Researcher: The binder covers a surface of helices and loops on ribonuclease VapC from an Eisenbacteria bacterium, where hydrophobic side chains lie among charged ones.

The target sequence is: MVAVDLSLLAYAVNRFAPEHPRAAGVLEDLANGGHPWALPWPALHEFLDLVTHPHAVARPLEPGDAWGFLERLIASPSAHPLGPTDRHGAVLAETLASPDAAGPGLATAVVLREHGVRELLSADRGMARFAFLTVRDPLREPWSPAAPPARRYRVLSPRPPRR

The starting minibinder, 93 residues long, is: MRRRRSSSFFSENFDPDSALQQDLFQLFVQNGSHDLEETVEKILEIFKRNGLDLSDEEALKVLESIFKFYEDRRGSDYAKKLFKAFLKAYREQ

How is a substitution in the binder judged?

Modeller: Each variant is compared with the parent sequence, the best design so far. Structures and outcomes alike come from computer prediction, with nothing measured experimentally.

Researcher: What does tyrosine in place of Phe25, in helix 2, do?

Modeller: It is predicted to be advantageous. The ring still lies against the target's Ala10, Tyr11 and Asn14, and as the pose shifts it adds contact with Val57 and a hydrogen bond to the Ala10 backbone. The hydroxyl probably anchors the ring. Tyr25 joins the parent sequence.

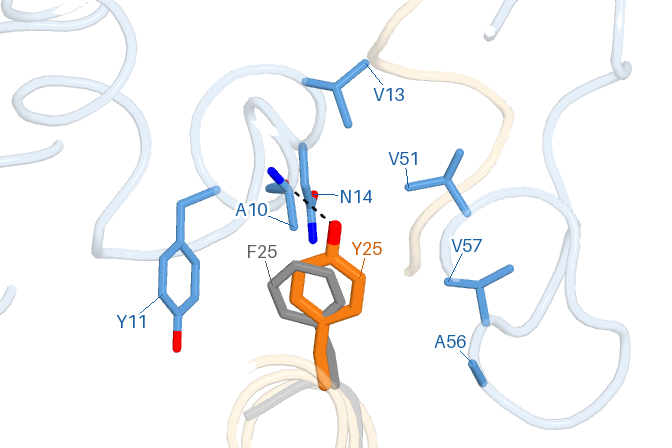
Tyrosine in place of Phe25 near the target's Ala10, Tyr11, Asn14 and Val57, with the old side chain gray, the new one orange and target residues blue. In every panel, a dashed line is a polar contact in that particular model; a bond that most other predictions lack is treated as absent in the text.

Researcher: And isoleucine in place of Ser6, in helix 1?

Modeller: It is predicted to be tolerated. Serine only grazes the target's Pro160, whereas isoleucine meets its Leu27, Glu28, Phe69 and Leu73 and makes a backbone hydrogen bond to Glu28. The extra contact brings no clear benefit, so Ser6 stays.

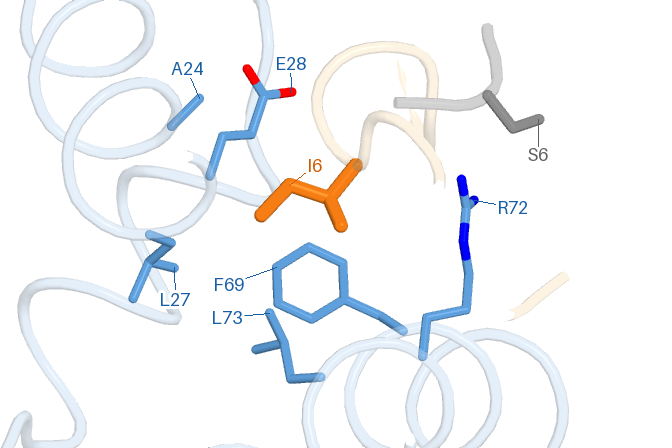
Isoleucine in place of Ser6 near the target's Leu27, Glu28, Phe69 and Leu73, with the old binder overlaid on the new pose.

Researcher: What about serine in place of Gly32, in the loop after helix 2?

Modeller: That is a predicted gain. Glycine has no lasting target contact. Serine rests against the target's Pro104 and Gly126, and hydrogen-bonds with Asp124, Arg129 and the Met127 backbone. A small polar side chain seems to fasten the two loops together. Ser32 is carried forward.

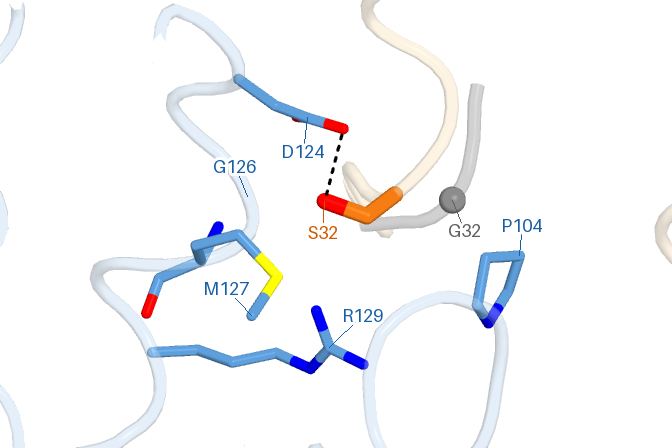
Serine in place of Gly32, with the target's Pro104, Asp124, Gly126, Met127 and Arg129.

Researcher: How does tryptophan in place of Gln22 fare, together with methionine in place of Arg74?

Modeller: The pair is predicted to be damaging. In helix 2, tryptophan extends contact from the target's Pro18 to Phe16 and Ala17. In helix 4, methionine touches the target's Pro104 as arginine does, but the binder's Ser32 loses that proline. Neither substitution can be blamed alone, and both are dropped.

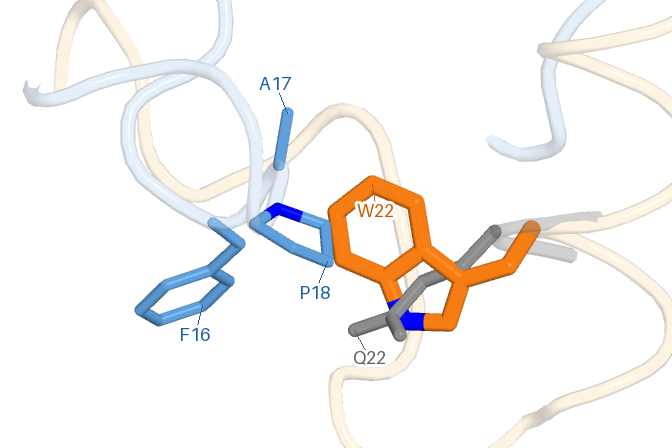
Tryptophan in place of Gln22, beside the target's Phe16, Ala17 and Pro18.

Researcher: What of aspartate in place of Ser11, with alanine in place of Val29?

Modeller: The result is a predicted loss, so neither is kept. In helix 1, position 11 only brushes the target's Arg15 with either side chain. In helix 2, valine fits against the target's Ser7, Ala10 and Tyr11, while alanine hardly reaches the surface. Lost hydrophobic packing is a plausible cause, though the pairing leaves that unproven.

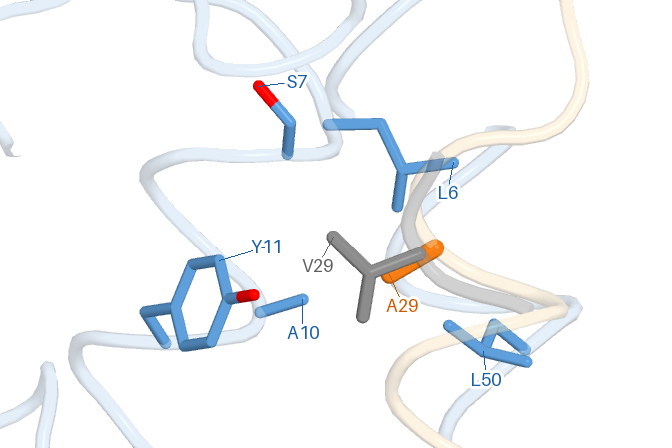
Alanine in place of Val29, facing the target's Leu6, Ser7, Ala10, Tyr11 and Leu50.

Researcher: And leucine in place of Phe14, in the loop after helix 1?

Modeller: The prediction is essentially unchanged. Leucine retains the target's Val13, Asn14 and Val57, loses Leu61 and adds a backbone hydrogen bond with Val13. An aromatic ring appears optional here. The parent sequence keeps Phe14.

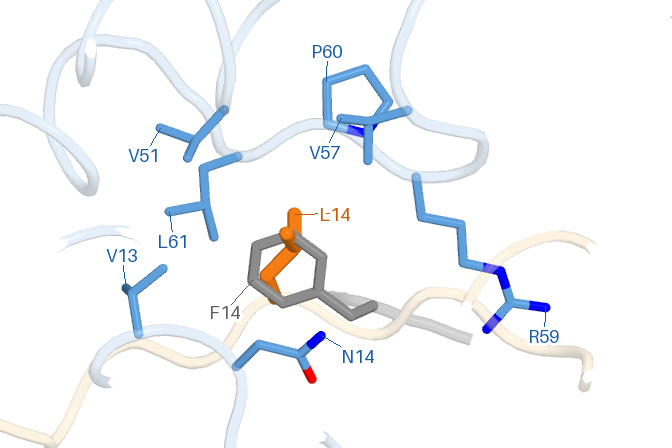
Leucine in place of Phe14, among the target's Val13, Asn14, Val57 and Leu61.

Researcher: What happens with glutamate in place of Gln22?

Modeller: It is predicted to be tolerated. Glutamine leans on the target's Pro18, while glutamate just skims Pro18 and Phe16, suggesting that this contact contributes little. Gln22 remains.

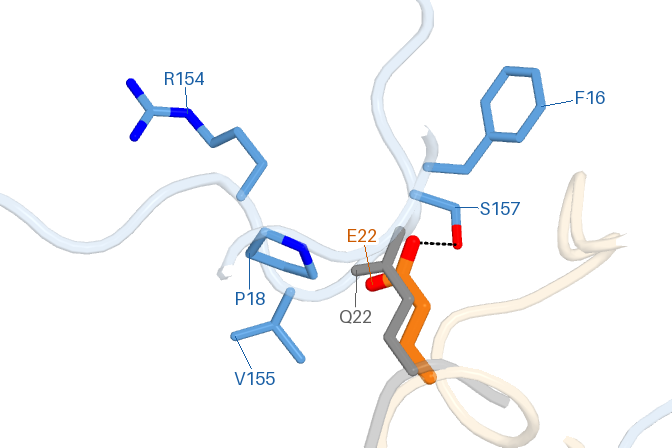
Glutamate in place of Gln22, with the target's Phe16 and Pro18.

Researcher: And tyrosine in place of Arg73, in helix 4?

Modeller: That brings a large predicted loss. Arginine lies against the target's Pro104; tyrosine meets Asp49 and Leu50 instead, and the pose shifts. A broad, rigid ring may fit poorly where a flexible chain can adapt. It is discarded.

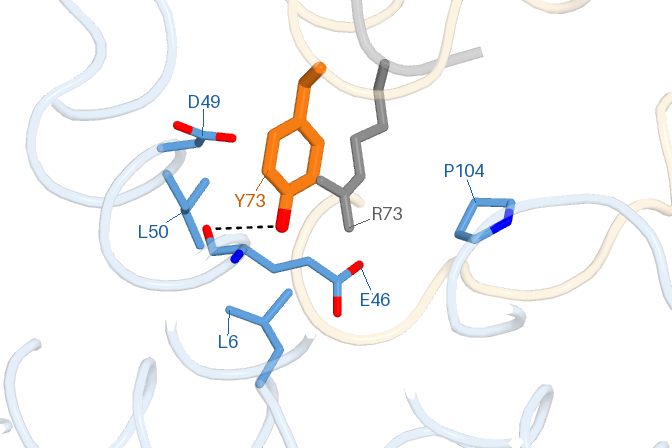
Tyrosine in place of Arg73, near the target's Asp49, Leu50 and Pro104.

Researcher: What about leucine in place of the binder's Phe69, in the same helix?

Modeller: It is predicted to be severely damaging. Phenylalanine nestles against the target's Leu50, His53 and Ala56. With leucine, the binder cannot be placed reliably, so the new contacts are unknown. The larger, flat ring probably fills this spot in a way leucine cannot, and it stays.

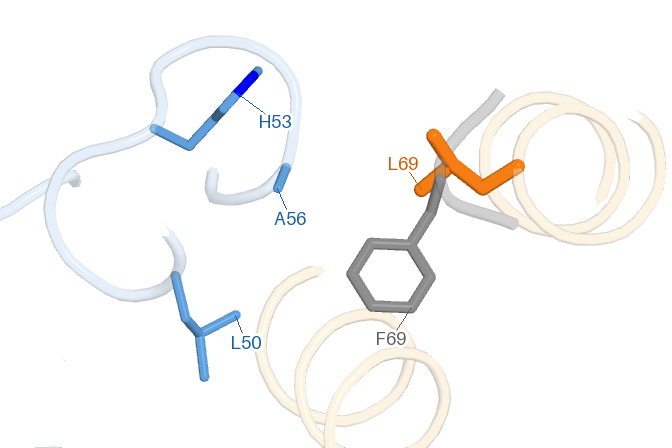
Leucine in place of the binder's Phe69, with the target's Leu50, His53 and Ala56.

Researcher: How about tyrosine in place of both Phe14 and Glu38?

Modeller: Together they are predicted to be neutral. The pose shifts, and position 14 loses steady contact with the target's Val13, Asn14, Val57 and Leu61. In helix 3, position 38 trades a salt bridge with the target's Arg125 for packing against it. The contacts do not explain why this costs so little. Neither substitution is adopted.

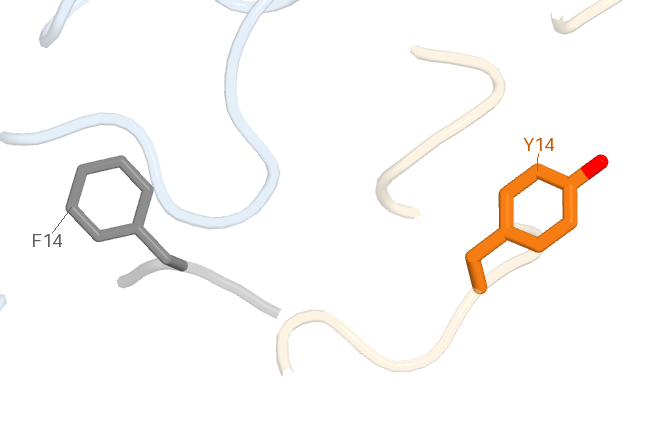
Tyrosine in place of Phe14, with the old binder overlaid on the new pose and no target residue near enough to draw.

Researcher: And arginine in place of Gln30, just after helix 2?

Modeller: It is a predicted loss. Glutamine hydrogen-bonds to the target's Tyr11 and touches Ala123 and Asp124. Arginine keeps all that, adding a salt bridge with Glu19 and a hydrogen bond to the Ala123 backbone. These contacts leave the loss unexplained, and Gln30 stays.

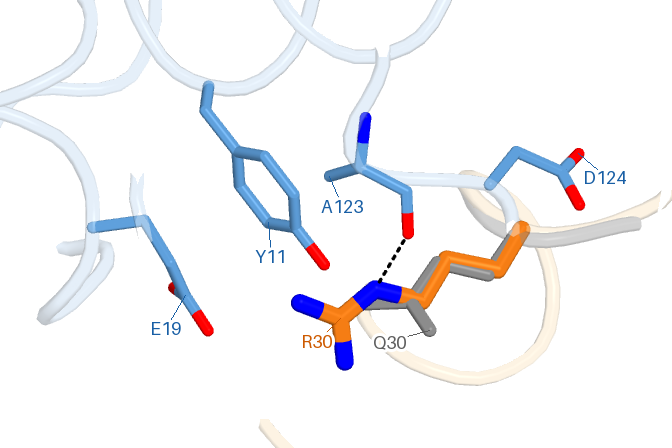
Arginine in place of Gln30, with the target's Tyr11, Glu19, Ala123 and Asp124.

Researcher: What does lysine in place of Gln26, in helix 2, do?

Modeller: It is predicted to be advantageous. Glutamine hydrogen-bonds to the target's Glu19, yet lysine makes only glancing contact with Glu19 and Tyr11. Direct contacts do not account for the gain, although a positive charge near that glutamate could help. Lys26 enters the parent sequence.

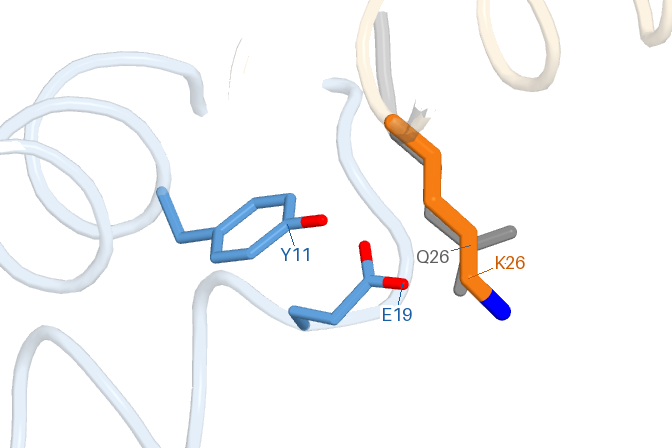
Lysine in place of Gln26, near the target's Tyr11 and Glu19.

Researcher: What if phenylalanine goes back in place of Tyr25?

Modeller: The reversal is predicted to be damaging. The ring still meets the target's Ala10, Tyr11, Asn14 and Val57, but the hydrogen bond to the Ala10 backbone disappears and the pose shifts. This again points to the hydroxyl, so Tyr25 is retained.

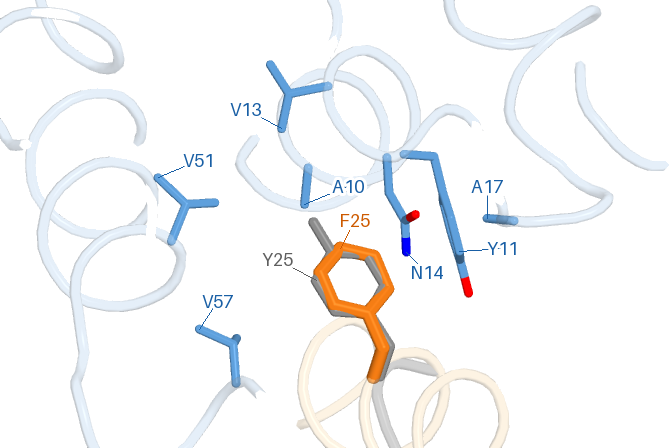
Phenylalanine in place of Tyr25, with the target's Ala10, Tyr11, Asn14 and Val57.

Researcher: And aspartate in place of Ser11, now with methionine in place of Arg73?

Modeller: This pair gives a predicted gain. Ser11 has no stable contact, while aspartate forms a salt bridge with the target's Arg15 and touches Phe16. Arg73, which in this parent sequence pairs with the target's Glu46, gives way to a flexible, uncharged chain against Asp49. Either substitution could be responsible, and both are carried forward.

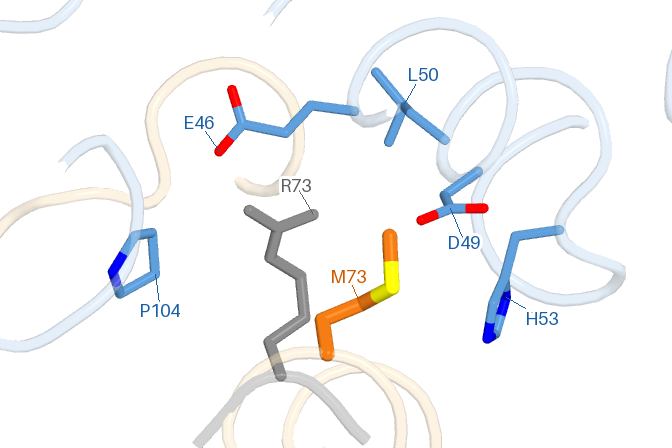
Methionine in place of Arg73, near the target's Glu46, Asp49 and Leu50.

Researcher: What about alanine in place of the loop residue Asn31?

Modeller: It is predicted to be tolerated. The hydrogen bond to the target's Asp124 comes from the binder's backbone, so it survives, and alanine also touches the target's Pro104. The asparagine side chain seems dispensable, but with no clear gain it stays.

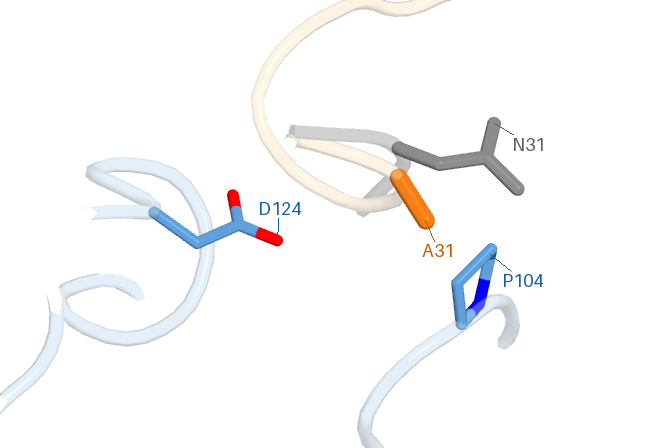
Alanine in place of Asn31, with the target's Pro104 and Asp124.

Researcher: Which design comes out best overall?

Modeller: The one with Asp11, Tyr25, Lys26, Ser32 and Met73. It shows a large predicted gain over the start, and its interface is modelled with confidence.

Its sequence is: MRRRRSSSFFDENFDPDSALQQDLYKLFVQNSSHDLEETVEKILEIFKRNGLDLSDEEALKVLESIFKFYEDMRGSDYAKKLFKAFLKAYREQ

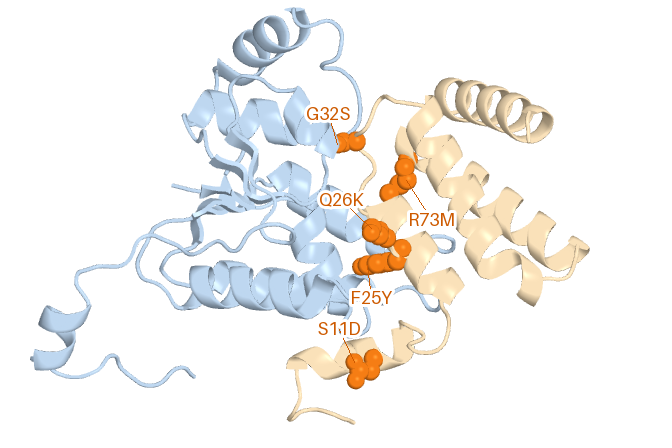
The final complex, with the target pale blue, the binder pale orange and side chains that differ from the start as orange spheres.

Researcher: So what does this target want from a binder?

Modeller: The predictions favor phenylalanine at binder position 69, against the target's Leu50, His53 and Ala56, and tyrosine at 25, bonded to the target's Ala10 backbone. They favor serine at 32 beside the target's Asp124, lysine at 26 near its Glu19, and glutamine at 30. Valine at 29 probably supplies useful packing. Aspartate at 11, facing the target's Arg15, and methionine at 73 are supported as a pair. Binder positions 6, 14 and 31 look more forgiving.

The predictions argue most strongly against leucine at 69 and tyrosine at 73. They also disfavor phenylalanine at 25, arginine at 30, tryptophan at 22 combined with methionine at 74, and alanine at 29 combined with aspartate at 11. Added contact alone is a poor guide to a predicted gain on this surface.